A minibinder against the bacterial transcriptional repressor LexA

Target sequence, LexA: MRTKDSELVQRIKSYIEDQCEQMGRIPPIREIAEALGVGKSSVQRYMEYMTEQGIIARGEYGYESIEQSRTEKTVSVAKLGYVPCGPLAEEYECIDGYVRLPASFVGNAKKCFLLTASGNSMIDVGINDGDLVLVRQQETADYNDIVVALVENEVTLKRYRPDNEKGIIVLHPENKRMKDIVVNSCRIQGVAIKVIKDLEN

Starting binder sequence: GLEKLVKDAEENLKALEVQAERNPDDKRIKEAYERQKENAKELKKAAKKGDKKKVERLLRNIIYALLTTAIR

This is the structural model for those sequences.
Amino acid sequence: MRTKDSELVQRIKSYIEDQCEQMGRIPPIREIAEALGVGKSSVQRYMEYMTEQGIIARGEYGYESIEQSRTEKTVSVAKLGYVPCGPLAEEYECIDGYVRLPASFVGNAKKCFLLTASGNSMIDVGINDGDLVLVRQQETADYNDIVVALVENEVTLKRYRPDNEKGIIVLHPENKRMKDIVVNSCRIQGVAIKVIKDLEN
Amino acid sequence: GLEKLVKDAEENLKALEVQAERNPDDKRIKEAYERQKENAKELKKAAKKGDKKKVERLLRNIIYALLTTAIR
């Protein structure tokens, strides 16, 4: 076991580090094997050896370098926007790119996206037209969450204030010049959790 | 199941259609609606074949197109 090829050890380690840094994810064994031109069983044996030797670590979501196990992980978050699409839907549409954010910034959210705020309905809580809003994708929300919701064929960003006794939902703008919207139902697309502002504009 | 996803797709596509009608001078919204109308047709075909992954992918495209619309 101590006679493993040190060049292959370094190649595997470097590949893991590069992929985590560039792509924000830990590569699976099949991908490592393909990239390095090495059999999957050899990659698996080397990674087990490297774990025993303390060269890499087994984290919650896979193998990682010791340096990366000591630093905060990042996640890739889709930034939504208009993008002219080619013929037929290939993979993903209306994604204007990806932003890598620290995992602590995203929190427990398993799936998020960045949405550009439009209009003035939330200015009293500091969400202005053109700001990036980090949205946790979910179909439910708690009282007073800021939701992205579909109501009466419109997408809106408002405080979510259900009143189960009256059987209504109040969608409350954070703008003193705007009135509440009262509806019987809405489709929640997600909960806004962070805003990112460009102060140079 | 898949029936719920088809209903979700129809609801989101209808909302996008309404946004295109309310904003006739905004070519981006009209183009988005026309594109997602095609994706909704493909979604229904995929649902008949039981291809849940394709249905989910196409539904996500329709939702994302709607979420890029402006509130007026």

All structures and all changes in binding described here came from computation, and none was measured.

The first mutant, Y64L, was predicted to be deleterious, and the starting sequence remained the working design. Tyr64, on the binder's third helix, had rested against Leu80 and Ile95 of the target. With leucine there, the binder could not be placed reliably, so no new contacts could be read. A smaller, nonaromatic side chain may have covered this hydrophobic surface too poorly.

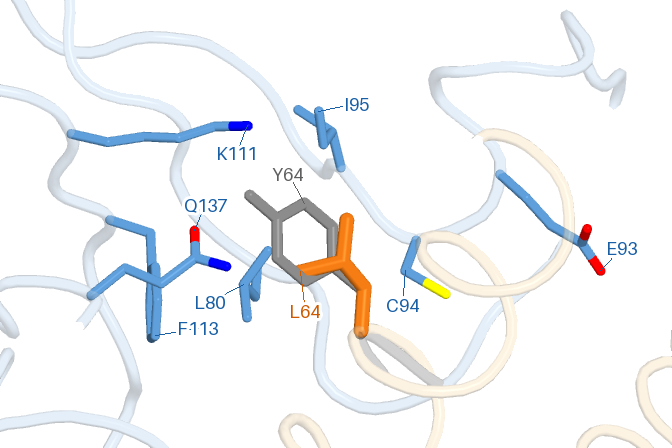
Y64L, with the old side chain in gray, the new one in orange and target residues, including Leu80, Ile95 and Phe113, in blue. Only one of the repeated predictions is pictured each time, with dashes for its possible hydrogen bonds; the text counts only contacts that most of the models share.

Predicted affinity rose with A32I/R60M, which became the working design. On helix 2, Ala32 had made no steady contact, whereas isoleucine reached the target's Tyr82. On helix 3, Arg60 had lain against LexA's Tyr92, close to the like charge of its Lys111. Methionine kept the tyrosine contact, shed the charge and also met the target's Gln137. Either added packing or relief of repulsion could explain the gain, as neither substitution was tested alone.

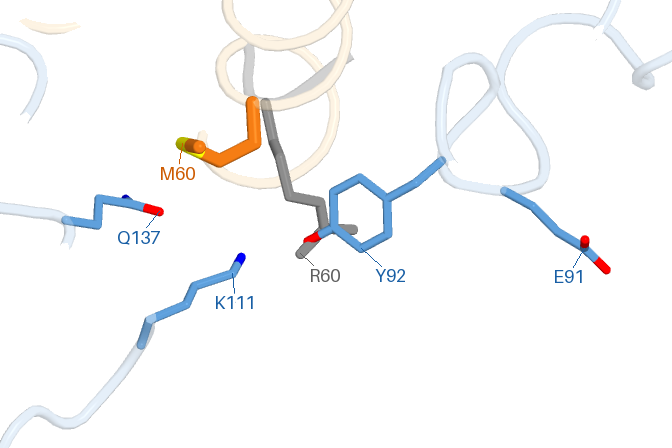
R60M beside target residues Tyr92, Lys111 and Gln137.

A15E/R28E was computed to be strongly unfavorable and was dropped. Ala15, on helix 1, had sat against the target's Asn153, and Arg28, on helix 2, against its Tyr82. The mutant yielded no trustworthy bound arrangement. Crowding at position 15 and loss of the arginine's packing on the aromatic ring were both plausible causes.

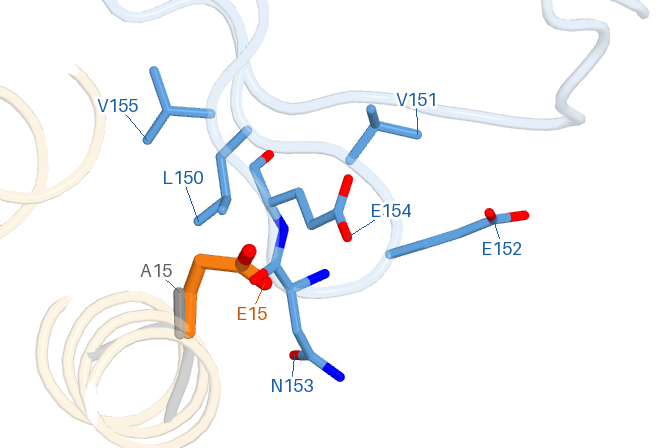
A15E, overlaid on the earlier design's pose, near target residues Leu150, Asn153 and Glu154.

R57K was predicted to be neutral and was not kept. Arg57, on helix 3, had leaned on the target's Tyr92, and lysine touched both that residue and the neighboring Glu91. One long, positively charged side chain apparently served as well as the other.

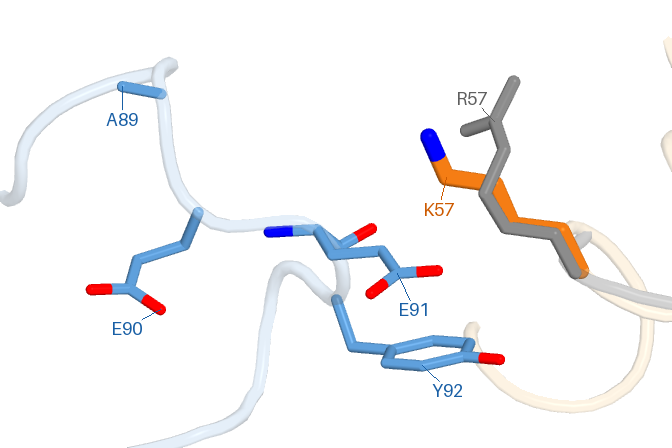
R57K alongside target residues Glu91 and Tyr92.

The R35I mutant was inferior by the score, so arginine stayed. From helix 2, Arg35 had formed a salt bridge with the target's Glu93. Isoleucine lay against LexA's Tyr92 instead, and the binder's Gln36 and Asn39 also lost their hydrogen bonds to Glu93. This suggested that the arginine anchored a polar network around the carboxylate, which a hydrophobic contact could not replace.

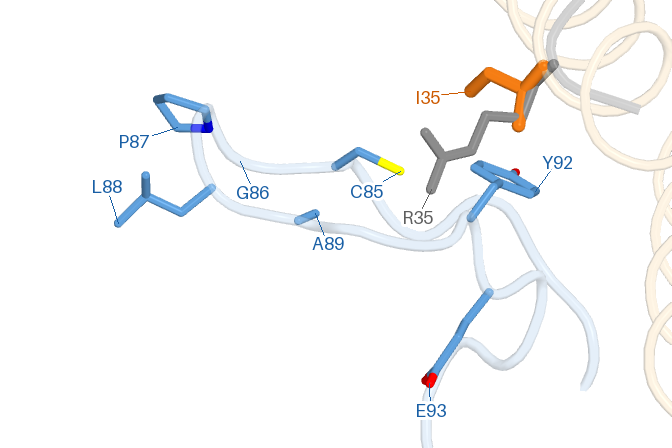
R35I with target residues Cys85, Tyr92 and Glu93.

R57H/T68S left predicted affinity about where it was, and the working design stood. His57 retained contact with the target's Tyr92 and hydrogen-bonded to the backbone of its Glu91. Farther along helix 3, Ser68 still met LexA's Leu80 and Gly81 but, lacking threonine's methyl group, no longer reached Cys94. The binder's Ile71 also lost a backbone hydrogen bond to the target's Ser118. Gains and losses may have canceled, or each may have mattered little.

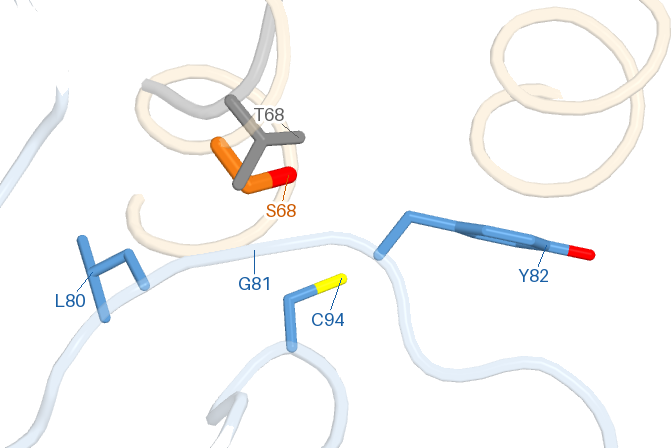
T68S next to target residues Leu80, Gly81 and Cys94.

With K14E/R72E, predicted affinity fell, and both substitutions were discarded. Position 14, on helix 1, only grazed the target's Asn153 before and after. At the binder's C-terminus, Glu72 preserved the arginine's backbone hydrogen bonds to LexA's Val155 and Lys158 and added another to Ser121. These contacts did not explain the decline, though reversing positive charges near the target's acidic Glu154 might have contributed.

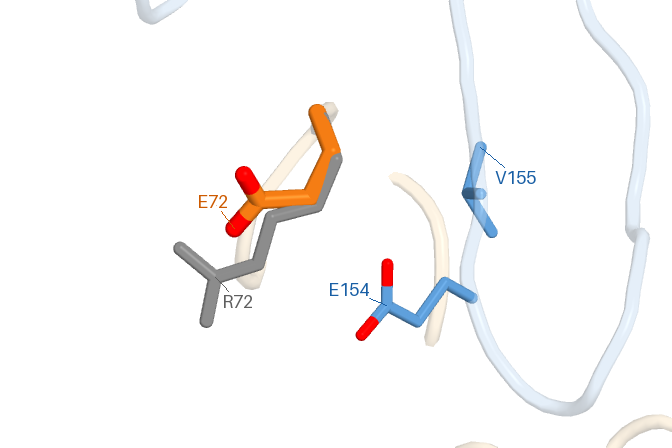
R72E near target residues Glu154 and Val155.

A15I was predicted to be severely deleterious and was rejected. Where alanine had fitted against the target's Asn153, isoleucine left the complex without a dependable model. Because this substitution came alone, it pointed to position 15 as sensitive, probably because helix 1 approached LexA too closely to admit a branched side chain.

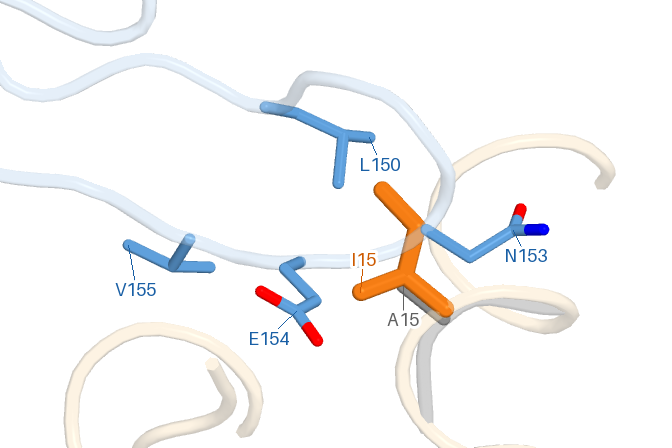
A15I, superimposed on the earlier design's pose, with target residues Leu150, Asn153 and Val155.

L67W was computed to be favorable and was carried forward. Leu67, on helix 3, had contacted the target's Leu80, Phe113 and Val155. Tryptophan kept Leu80 and traded the others for Leu115, Val135, Gln137, Val148 and Gln189 on LexA's strands, forming a hydrogen bond to Gln189. The broad indole, with its ring NH, seemed well suited to a hydrophobic site bordered by glutamines. The gain came despite the loss of a salt bridge between the binder's Lys4 and the target's Glu139.

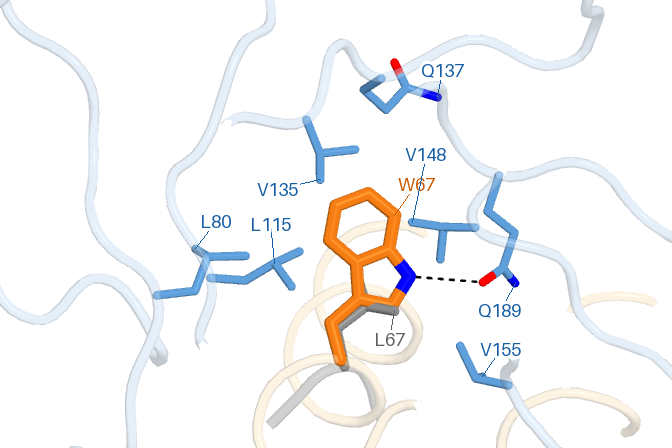
L67W among target residues Leu80, Leu115, Val135, Val148 and Gln189.

By the score, R57M was inferior to this new working design and was set aside. Arg57 now only brushed the target's Glu91 and Tyr92, while methionine settled against its Ala89, Glu90 and Tyr92. Meanwhile, the binder's Arg28 and Glu31 lost their hold on LexA's Tyr82. The extra packing may have cost helix 2 its position, or this acidic target loop may have preferred a polar or basic neighbor.

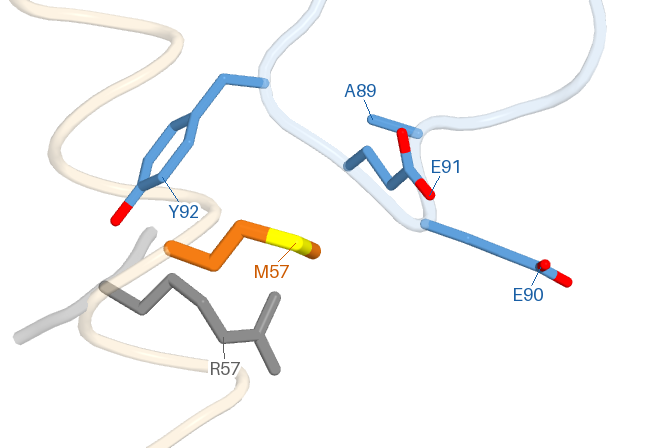
R57M beside target residues Ala89, Glu90, Glu91 and Tyr92.

R57E/A70L lowered predicted affinity and was not adopted. Glu57 made only glancing contact with the target's Tyr92 and put a negative charge by the same acidic loop. In the binder's tail, Leu70 packed against LexA's Val155, Thr156 and Leu157, where alanine had hardly engaged, but the adjacent Ile71 lost its contact with Val155 and its backbone hydrogen bond to the target's Ser118. Charge repulsion, displacement of the tail or both could have been responsible.

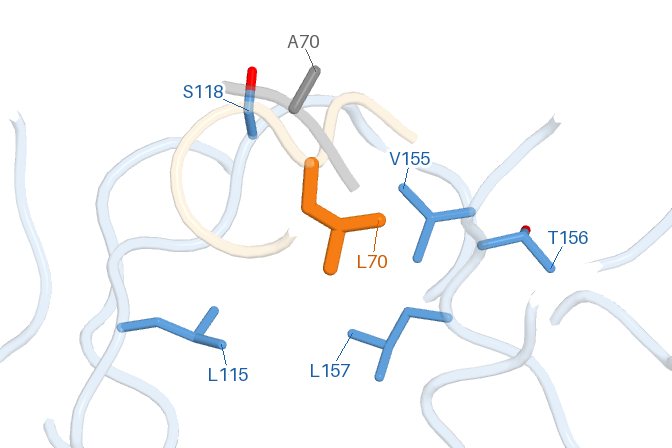
A70L with target residues Ser118, Val155, Thr156 and Leu157.

The R35L/L66N mutant was computed to be highly unfavorable and went no further. Leu35 gave up the salt bridge to the target's Glu93 and scarcely reached its Gly86, and the binder's Gln36 again lost its hydrogen bond to Glu93. On helix 3, Asn66 still touched LexA's Val155, but offered a polar amide where leucine had offered hydrocarbon. Both changes plausibly hurt, although their shares could not be separated.

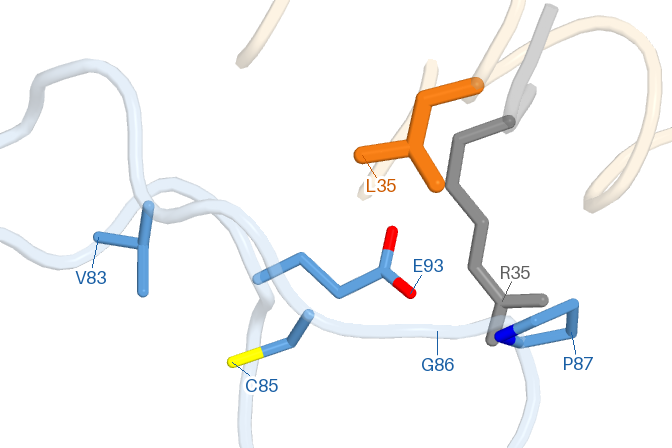
R35L near target residues Cys85, Gly86 and Glu93.

K14M made no appreciable difference to predicted affinity, so lysine was retained. Methionine rested on the target's Asn153, which lysine had only skimmed, and the rest of the interface was unchanged. A nonpolar contact with this polar loop residue appeared to be worth little.

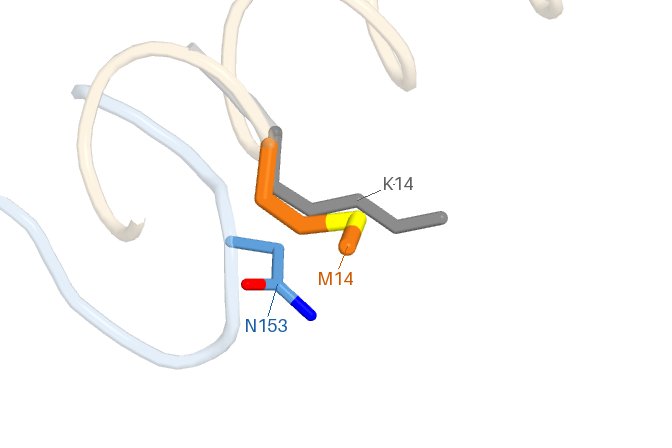
K14M next to the target's Asn153.

E11Y was predicted to be deleterious, leaving the working design as it was. Glu11, on helix 1, had made a salt bridge with the target's Arg187. Tyrosine packed against the same arginine but could not supply an opposite charge, which suggested that the ion pair was the more valuable interaction.

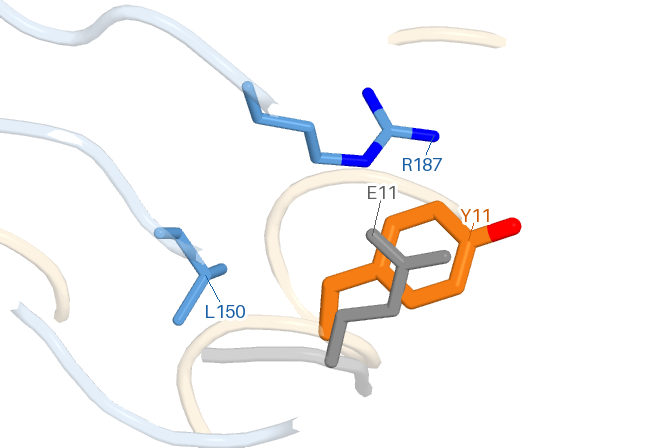
E11Y with target residues Leu150 and Arg187.

Predicted affinity fell for R22Y/W67Y, and neither substitution was kept. Arg22, on helix 1, had formed a salt bridge with the target's Glu154, which Tyr22 hardly touched. Tyr67 preserved the hydrogen bond to LexA's Gln189, but exchanged its Leu115, Val135 and Gln137 for Phe113 and Val155, partly returning to the contacts leucine had made. The lost ion pair and the smaller ring were both candidate causes.

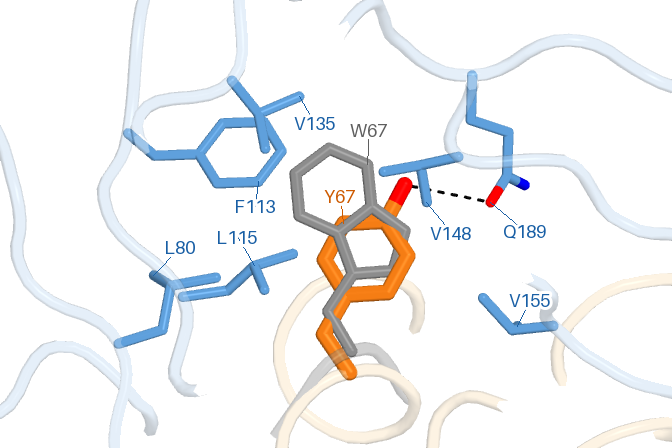
W67Y among target residues Leu80, Phe113, Leu115, Val148 and Gln189.

Y64F was predicted to be beneficial and entered the working design. By this stage Tyr64 lay against the target's Leu80, Tyr92, Phe113 and Gln137. Phenylalanine held all of these and added Cys94. Removing a hydroxyl that had no evident hydrogen-bond partner probably made the ring easier to bury. Together with the earlier leucine mutant, this implied that the aromatic ring was the useful part of the side chain.

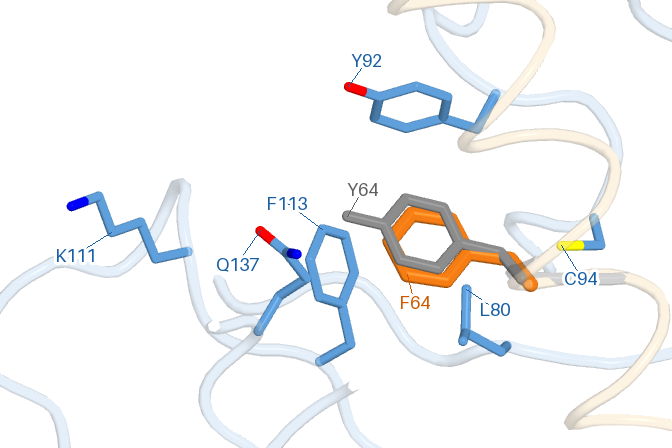
Y64F with target residues Leu80, Tyr92, Cys94, Phe113 and Gln137.

N12A/R35Q was far inferior by the score and was discarded. Asn12, on helix 1, had hydrogen-bonded to the target's Gln189, whereas alanine merely grazed its Leu150. Gln35 stayed against LexA's Glu93 but could not form the salt bridge. Helices 1 and 2 thus each lost a polar interaction, and the large drop could not be assigned to either alone.

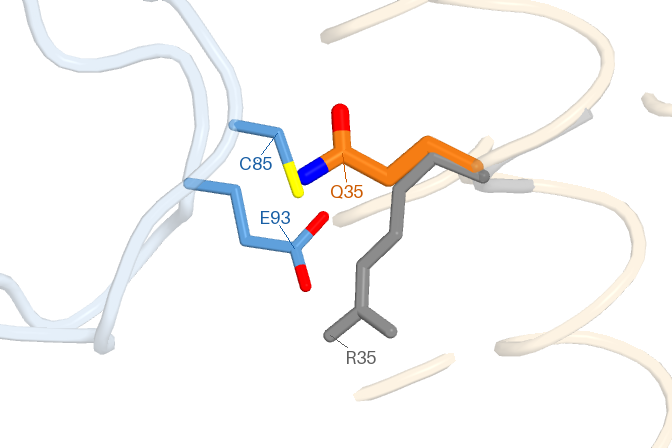
R35Q beside target residues Cys85 and Glu93.

Predicted affinity fell steeply with A15Y, so alanine remained. Tyrosine extended the contact from the target's Asn153 to its Leu150 and Glu154. However, the binder's Arg22 stopped packing against Glu154, and its Ile71 lost the backbone hydrogen bond to LexA's Ser118. Bulk here may have shifted the whole binder, a reading consistent with the isoleucine and glutamate mutants.

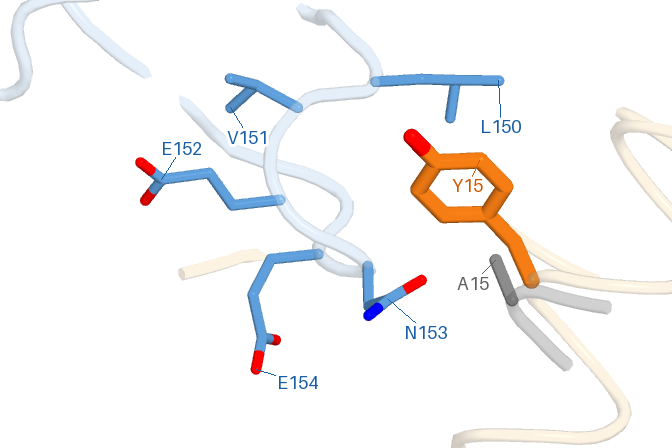
A15Y near target residues Leu150, Asn153 and Glu154.

The best design overall carried A32I/R60M/Y64F/L67W. It was far superior to the starting design by the score, and its interface was modeled with confidence.

Final binder sequence: GLEKLVKDAEENLKALEVQAERNPDDKRIKEIYERQKENAKELKKAAKKGDKKKVERLLMNIIFALWTTAIR

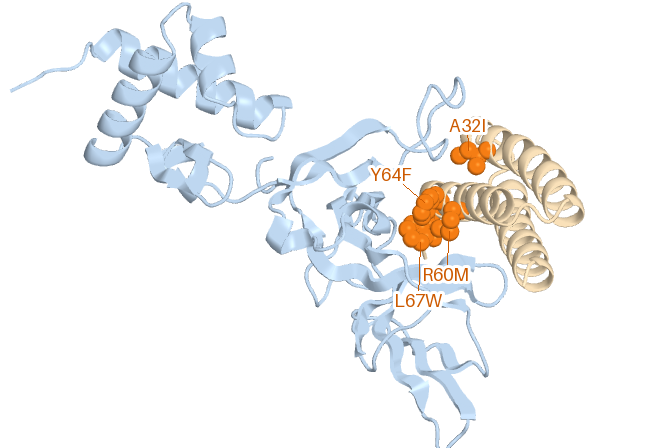
The final complex, with LexA in pale blue, the binder in pale orange and the side chains of A32I/R60M/Y64F/L67W as orange spheres.

The predictions favored a hydrophobic face on binder helix 3, led by a plain aromatic ring at position 64, against LexA's Leu80, Tyr92 and Phe113, and by tryptophan at 67, spanning the target's strands and hydrogen-bonding to its Gln189. Nonpolar side chains at 32 and 60 were favored as a pair. Around this center, the models preferred complementary charges, with arginine at 35 for the target's Glu93 and glutamate at 11 for its Arg187. The binder's Asn12, Arg22 and Leu66 also looked worth preserving, though each was changed only alongside another residue, and its tail supplied backbone hydrogen bonds through Ile71 and Arg72.

Above all, the predictions disfavored enlarging the binder's Ala15. They also went against trading the salt bridges at 11 and 35 for packing, and against methionine at 57, where lysine was tolerated. Every mutant that introduced glutamate fared worse, although always with a second substitution present. Added contact alone was a poor guide, and larger side chains were favored only where LexA appeared to have room and matching chemistry for them.